# Designing a minibinder against bacterial dihydroorotate dehydrogenase

This site on the catalytic subunit of a bacterial dihydroorotate dehydrogenase mixed greasy side chains with charged ones across helices, strands and loops. A binder had to cover the nonpolar surface without leaving polar groups cut off from water and without partners. All structures and binding effects described here were computational predictions, and none was measured in a laboratory.

Target sequence: MKLPPYFDLTQFDQMAEIINRYPVAYVNSINSIGNGLVIDPMTETAVIKPKGGFGGIGGDYAKPTALANVRGFRQRLNPEIQLIGTGGIKSGMDVFEHVLCGADLVQIGTAFGAEGTPIFDRIAQELADIMHEKGYNELTDFRGKLKTL

Starting binder, 93 residues: GFSRIFFSVDGKSVLLVVRLVKNKDGKIVFLKAYFIFVDDDGDFYTLLFLFDAKSNSKSSLNINSDDESDPAVRKVKRKARKLVKEAKKEAKQ

The predicted pose of the binder on its target:
């Protein structure tokens, strides 16, 4: 089940209540942010190709919203539901952030289109280096453990 | 260890790549697995699995090309099949 971005804590509550009623194995959060327009000013063109430039926004623009949705759903979904974190992943630090929010695994979209399969080795090594610097030996040492004030 | 596994989900080929990831001290910190499939519209779809290292034995995570006999590889294939099916179901919306 792949979800659109939600922007309201009440929507997280309502949507999680519905999802928790069904035998859902996986939730993927999020899909692109809809009805966006990105302009290349040098060519005076819309960057997003379909529908005259109106389409989904991803990449760096999506990451903060993606992280909020992953965290919001992890806090509300049954723990047996696997959570796929999607949005703004280009580096091992981006994966670290998604896992802090409670992602069990991640999906890489735009950055895979640009870099291809070498991205998986690079990101995995970057994540391992971050874990080493912080003294983490397993993903469960930090998964879902985002600190809040 | 490096393994490439081709398998079929609903008549479509899926590539799965599985590797151990070690830190600078040589300790296995997680298993990386990713797969790629192409949907009916020709768009490709990728996932990166991150599995915790088994606490019992580091050698049980040292996957080679004889993958169907390894319990860890079978577990990754089962999860990959479920995820591809779920992704295809959502894409048909």
């Amino acid at each position: 089940m792949k979800l659109p971005p939600y922007f309201d804590l009440t929507q997280f509550d309502q949507m999680a209540e519905i999802i928790n009623r069904y035998p859902v194995a996986y939730v993927n959060s999020i899909n692109s942010i809809g009805n966006g327009l990105v302009i290349d000013p040098m060519t005076e063109t819309a960057v997003i190709k379909p529908k005259g430039g109106f389409g989904g926004i991803g990449g760096d623009y999506a990451k903060p919203t993606a992280l909020a949705n992953v965290r919001g759903f992890r806090q509300r979904l049954n723990p047996e539901i696997q959570l796929i974190g999607t949005g703004g992943i280009k580096s091992g630090m981006d994966v670290f952030e998604h896992v802090l929010c409670g992602a069990d695994l991640v999906q890489i979209g735009t950055a895979f289109g640009a870099e291809g399969t070498p991205i998986f080795d690079r990101i995995a090594q970057e994540l391992a280096d971050i874990m080493h610097e912080k003294g983490y030996n397993e993903l469960t040492d930090f998964r879902g453990k985002l600190k809040t004030l | 260890g490096f393994s490439r596994i081709f398998f079929s989900v609903d008549g479509k080929s899926v590539l799965l790549v599985v590797r151990l990831v070690k830190n600078k001290d040589g300790k296995i910190v997680f298993l990386k697995a990713y797969f790629i499939f192409v949907d009916d519209d020709g768009d490709f779809y990728t996932l990166l699995f991150l599995f915790d290292a088994k606490s019992n034995s580091k050698s049980s995570l040292n996957i080679n090309s004889d993958d169907e006999s390894d319990p860890a590889v079978r577990k990754v294939k089962r999860k990959a099949r479920k995820l591809v099916k779920e992704a295809k179901k959502e894409a048909k919306q």

Each variant was made from the working design, the best up to that point, and compared with it. Swaps were always in the binder.

## Phe30Leu and Glu90Ala

Phe30, on the binder's third strand, lay against target Ala124, Leu127, Ala128, Met131 and Leu139. Glu90, in its helix, hydrogen-bonded to the backbone of target Met1 and Lys2.

The variant ranked worse and was dropped. It could not be placed reliably on the target. Leucine may have underfilled the ring's space, though the loss of glutamate could also have mattered.

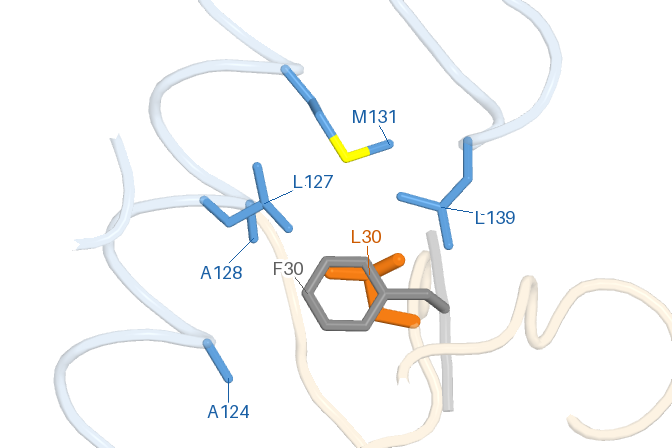
Phe30Leu beside target Ala124, Leu127, Ala128, Met131 and Leu139, with the old side chain gray, the new one orange and target residues blue. Here and below, any dashes link polar atoms that lie close in one sampled model; the text follows the consensus of the predictions, so the two can differ.

## Phe30Trp and Phe44Asp

Phe30 covered that same nonpolar patch, while Phe44, on the fourth strand, rested on target Phe112.

These swaps were predicted to be harmful and were not kept. No dependable pose emerged. Tryptophan may have been too bulky, or aspartate a poor neighbor for an aromatic ring.

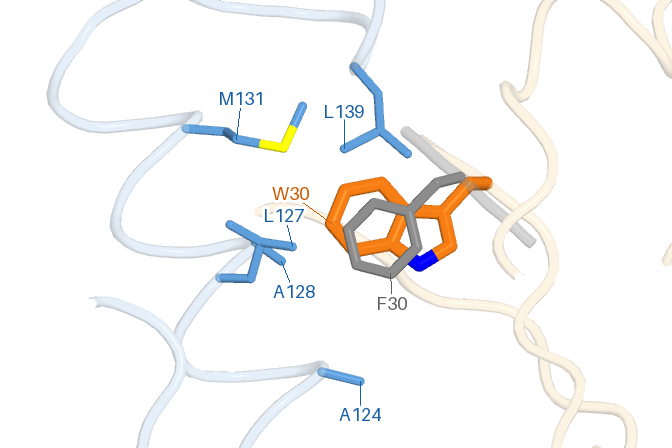
Phe30Trp with target Ala124, Leu127, Ala128, Met131 and Leu139.

## Ser8Lys, Leu48Ala and Leu50Ile

Ser8, on the first strand, had no lasting target contact. On the fourth, Leu48 paired its backbone with target Val106 and packed against Val106 and Phe120. Leu50 only grazed its surroundings, including target Val95 and Leu127.

The combination was predicted to stabilize the complex and became the working design. Ala48 still touched Phe120 but now paired with target Ile108. Ile50 took over the backbone bond to Val106 and packed against target Val95, Ile108 and Leu127, while Lys8 stayed out of contact. A small residue followed by a strand-favoring, branched one probably let the strand settle into a new register, although no swap was tested alone.

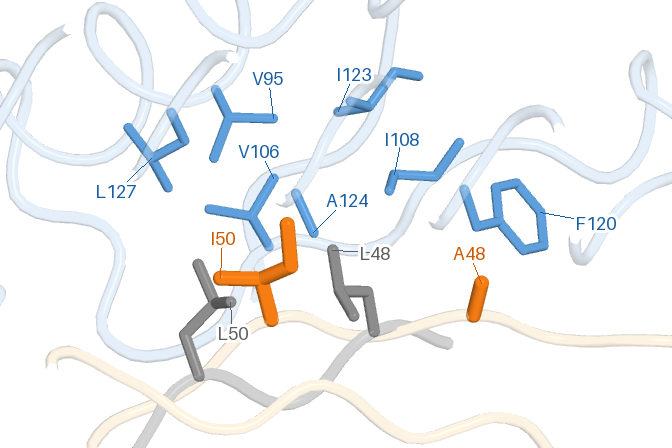
Leu50Ile and Leu48Ala among target Val95, Val106, Ile108, Phe120, Ile123, Ala124 and Leu127.

## Lys27Glu, Phe30Ile and Leu47Lys

Lys27, in a loop, brushed target Asn137, and fourth-strand Leu47 lightly touched target Gln107 and Thr110. Phe30 still occupied the patch around target Leu127.

This variant ranked far lower, so the working design stood. Its placement was uncertain. Phe30 had the most packing to lose, making it the likeliest cause, but the altered charges could not be excluded.

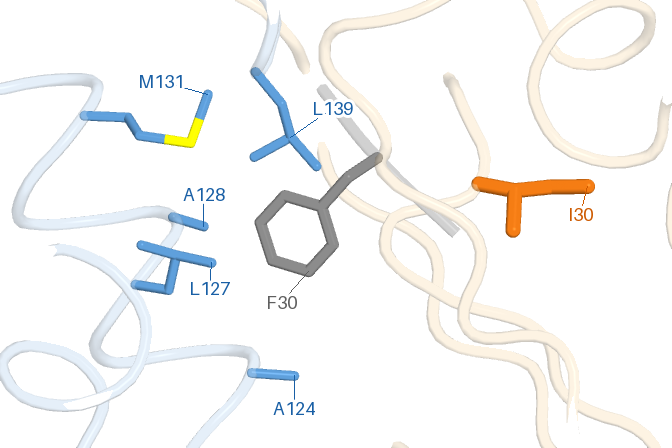
Phe30Ile overlaid on the earlier pose, with target Ala124, Leu127, Ala128, Met131 and Leu139.

## Val29His, Ile50Glu and Leu83Arg

Third-strand Val29 packed against target Met131 and Asn137, and Ile50 sat among target Val95, Ile108 and Leu127. Leu83, in the helix, skimmed target Tyr26, Ile84 and Leu105.

The swaps were predicted to destabilize the complex greatly and were discarded. No convincing binding arrangement was found. Burying glutamate in the greasy space at position 50 would be costly, which offered one plausible reason.

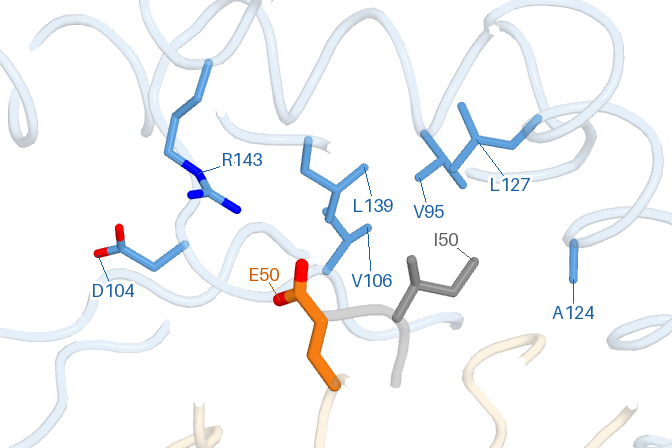
Ile50Glu overlaid on the earlier pose, near target Val95, Asp104, Val106, Ala124, Leu127, Leu139 and Arg143.

## Val29Trp, Phe30Gln and Phe49Ser

Val29 and Phe30 together covered target Met131 and its neighbors. Phe49, on the fourth strand, leaned on target Gln107.

The result ranked far worse and was set aside, with no trustworthy pose. Trading both phenylalanines for polar residues probably sacrificed packing, and tryptophan may have added crowding.

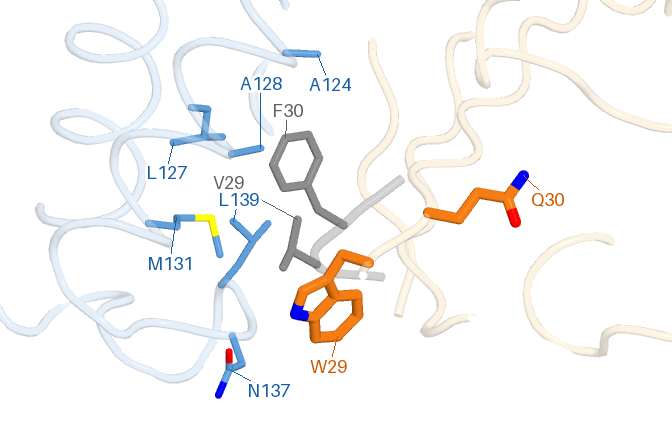
Val29Trp and Phe30Gln overlaid on the earlier pose, with target Ala124, Leu127, Ala128, Met131, Asn137 and Leu139.

## Lys24Gly, Val29Ile and Phe49Tyr

Loop residue Lys24 lay against target His132, Val29 against target Met131 and Asn137, and Phe49 against target Gln107.

Together the swaps were predicted to be very harmful, and none was retained. The binder's position was unresolved. Glycine may have loosened the loop, or tyrosine's hydroxyl may have fitted poorly.

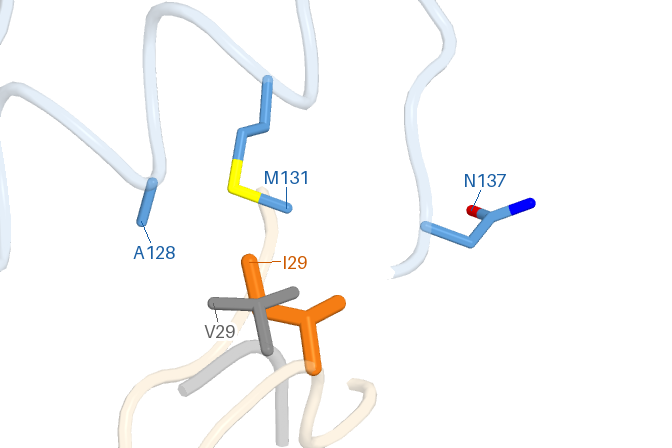
Val29Ile beside target Ala128, Met131 and Asn137.

## Val21Ile and Lys32Leu

Val21, on the second strand, scarcely reached target Ala124 and Ala128. Lys32, on the third, formed a salt bridge with target Asp121.

This pair ranked higher and was carried forward. Ile21 packed against Ala124, and Leu32 against both Ala124 and target Phe120. The pose shifted, bringing binder Thr46 onto Phe120 and binder Ala48 onto target Ile108. Covering the helix's nonpolar face apparently outweighed the lost salt bridge, though the credit could not be divided.

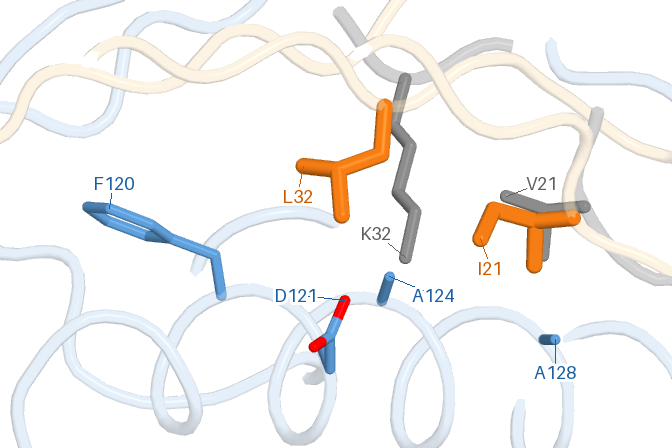
Lys32Leu and Val21Ile with target Phe120, Asp121, Ala124 and Ala128.

## Lys24Pro, Leu47Ser and Asp52Leu

Lys24 touched target His132, and Leu47 now packed against target Gln107. Asp52, in the loop after the fourth strand, contacted target Leu139 and formed a salt bridge with target Arg143.

The variant ranked much lower and was dropped. Pro24 kept its contact, while Ser47 hardly reached Gln107. Leu52 still touched Leu139, but a backbone hydrogen bond to Arg143 replaced the salt bridge. The pose moved, and binder Thr46, Ala48 and Phe49 lost packing. Removing the arginine's charge partner may have helped unseat the strand.

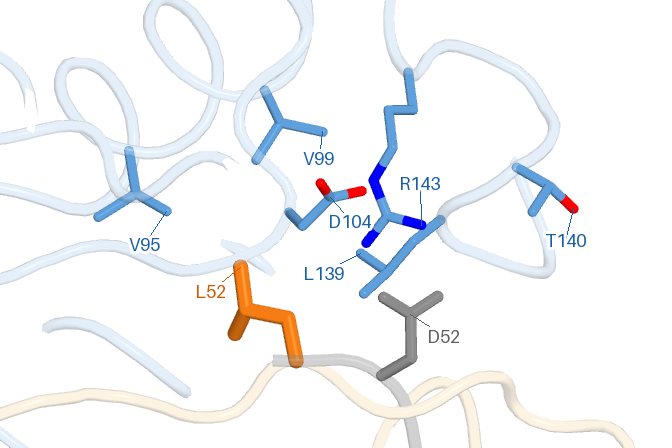
Asp52Leu near target Val95, Val99, Asp104, Leu139, Thr140 and Arg143.

## Lys27Phe and Ile28Leu

Both original residues sat in the loop before the third strand, making only glancing contact with target Asn137.

A large destabilization of the complex was predicted, and the working design stayed. No reliable pose was obtained. Such faint contacts did not explain the result; the binder's own loop may have been disturbed.

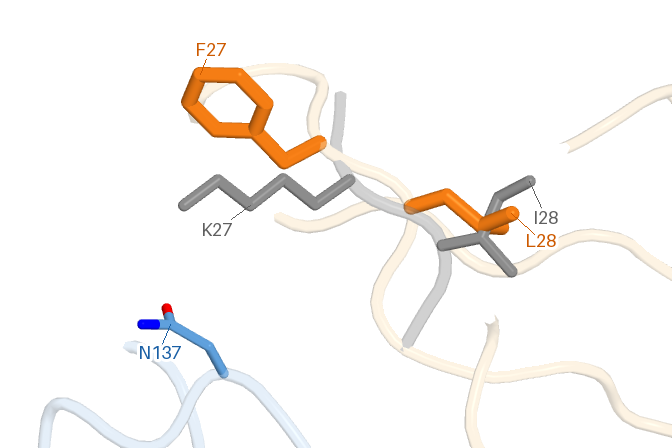
Lys27Phe and Ile28Leu beside target Asn137.

## Val29Ile and Ala48Ser

Val29 contacted target Met131 and Asn137. Ala48 paired with the backbone of target Ile108 and packed against Ile108 and Phe120.

The pair ranked worse and was not kept. Ile29 additionally reached target Ala128, and Ser48 added a hydrogen bond to the Ile108 backbone. However, binder Asn23 and Asp25 lost hold of target His132, and binder Ser60 lost its bond to target Gln82. The hydroxyl may have been awkward beside Phe120, but the contacts gave no clear verdict.

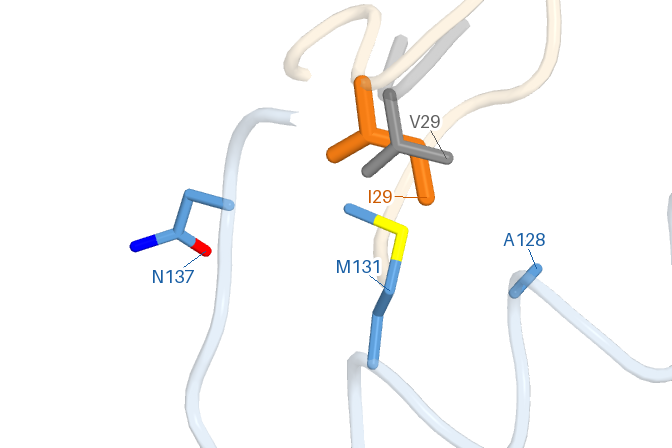
Val29Ile with target Ala128, Met131 and Asn137.

## Lys22Arg, Lys24Arg and Thr46Val

Second-strand Lys22 grazed target Gln125 and Ala128, Lys24 touched target His132, and fourth-strand Thr46 rested on target Phe120.

These swaps were predicted to be harmful and were discarded. The same contacts persisted, and Arg24 gained a salt bridge with target Asp129, while binder Phe49 slipped off target Leu105. An exposed salt bridge is often worth little, but the cause of the decline remained unclear.

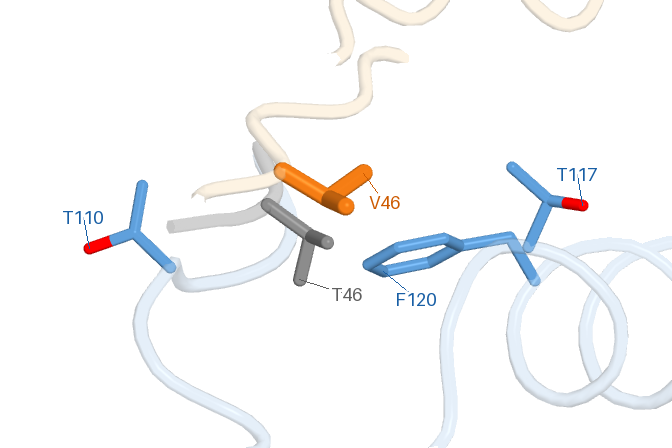
Thr46Val near target Thr110, Thr117 and Phe120.

## Asp52Gly, Lys58Arg and Glu68Asn

All these positions lay in loops. Asp52 paired with target Arg143. Lys58 formed a salt bridge with target Asp104 and hydrogen bonds with target Pro79 and Gln82, close to the like charge of target Arg74. Glu68 had no consistent contact.

The variant ranked far worse and was abandoned. Arg58 preserved those polar interactions, and Asn68 remained uninvolved. Gly52 lost the salt bridge, and binder Ile50 lost its backbone bond to target Val106. As with Asp52Leu, the aspartate appeared to have helped hold the fourth strand in place.

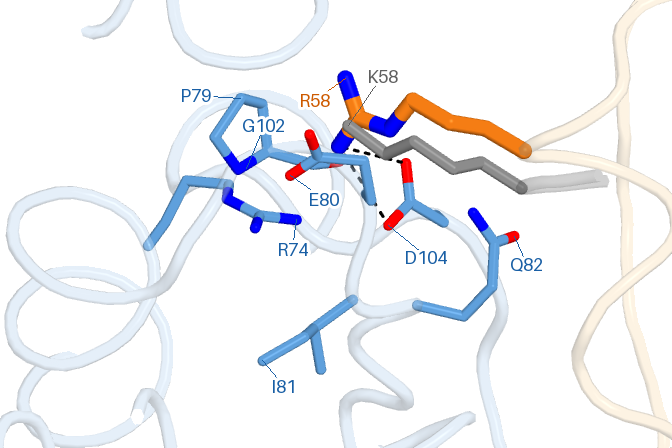
Lys58Arg among target Arg74, Pro79, Glu80, Ile81, Gln82, Gly102 and Asp104.

## Phe30Lys and Leu47Phe

Phe30 filled the patch around target Leu127 and Met131, and Leu47 lay against target Gln107.

The predicted effect was severely harmful, leaving the working design unchanged. The binder found no well-defined position. A charge on that nonpolar patch was the likelier problem, although the larger ring at 47 may have contributed.

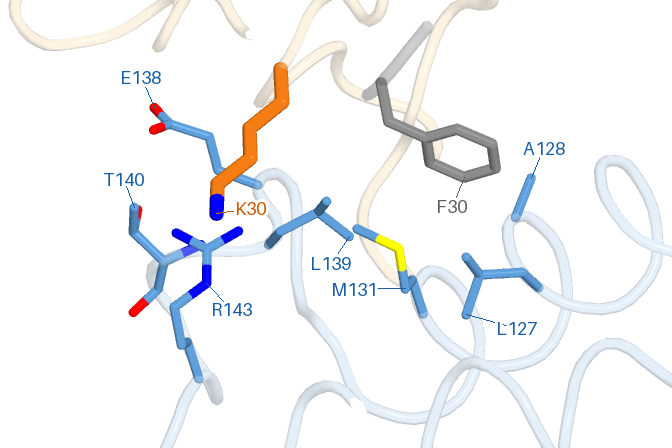
Phe30Lys overlaid on the earlier pose, with target Leu127, Ala128, Met131, Glu138, Leu139, Thr140 and Arg143.

## Val29Leu, Ile36Thr and Leu47Glu

Val29 touched target Met131 and Asn137, third-strand Ile36 touched target Thr117, and Leu47 touched target Gln107.

This variant ranked better and became the working design. Leu29 extended its packing to target Ala128, Thr36 stayed on Thr117, and Glu47 made only faint contact with Gln107. Binder Leu32 and Tyr34 gained packing against target Asp121, with Tyr34 also hydrogen-bonding to it, while binder Asn23 and Asp25 released target His132. Closer coverage of the helix may have helped, but Ile29 had also reached Ala128 in a lower-ranked variant, so that contact alone was no explanation.

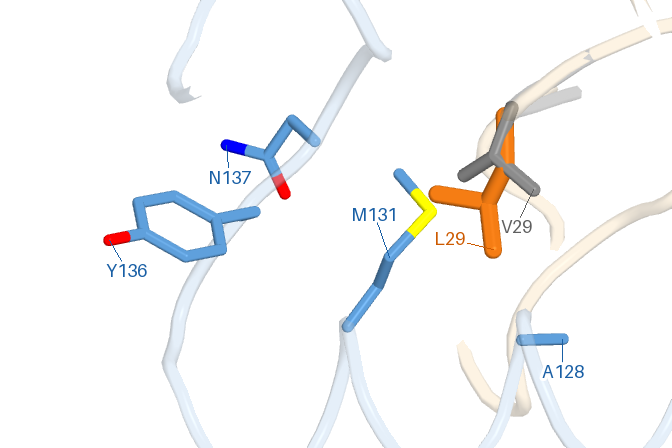
Val29Leu beside target Ala128, Met131, Tyr136 and Asn137.

## The resulting design

That last variant was the best overall. It ranked far higher than the start and had a confidently predicted interface. It carried Ser8Lys, Val21Ile, Val29Leu, Lys32Leu, Ile36Thr, Leu47Glu, Leu48Ala and Leu50Ile.

Final binder: GFSRIFFKVDGKSVLLVVRLIKNKDGKILFLLAYFTFVDDDGDFYTEAFIFDAKSNSKSSLNINSDDESDPAVRKVKRKARKLVKEAKKEAKQ

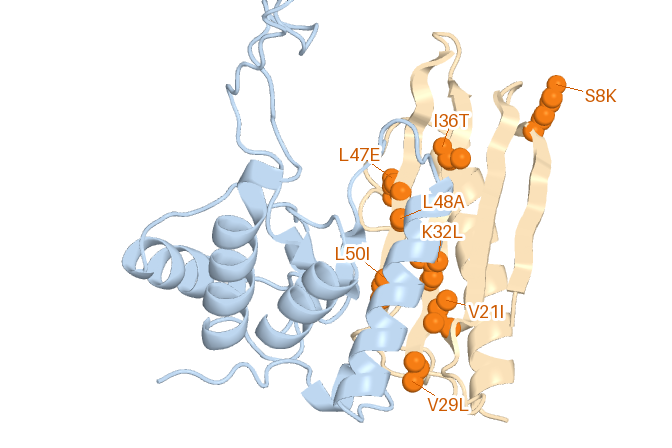
The whole final complex, with the target pale blue, the binder pale orange and side chains that differ from the start as orange spheres.

## What the predictions favored at this site

The predictions favored a binder strand paired with target Val106 and Ile108, carrying a small nonpolar residue at binder position 48 and a branched hydrophobic one at 50. They also favored nonpolar coverage of the target helix from Phe120 to Met131, supplied by binder Ile21, Leu29, Phe30 and Leu32. Every variant that replaced Phe30 ranked lower, as did those replacing neighboring-strand Phe49.

Around this core, the favored design matched charges: binder Asp52 with target Arg143, binder Lys58 with target Asp104, and binder Arg19 with target Asp121, which binder Tyr34 also hydrogen-bonded. Positions 36 and 47 could accommodate polar side chains.

Because swaps always came in groups, advice on single positions remained an inference. The predictions argued against charge at binder positions 30 and 50, against removing the aspartate at 52, and against assuming that an extra polar contact or a lightly touching loop made a swap safe.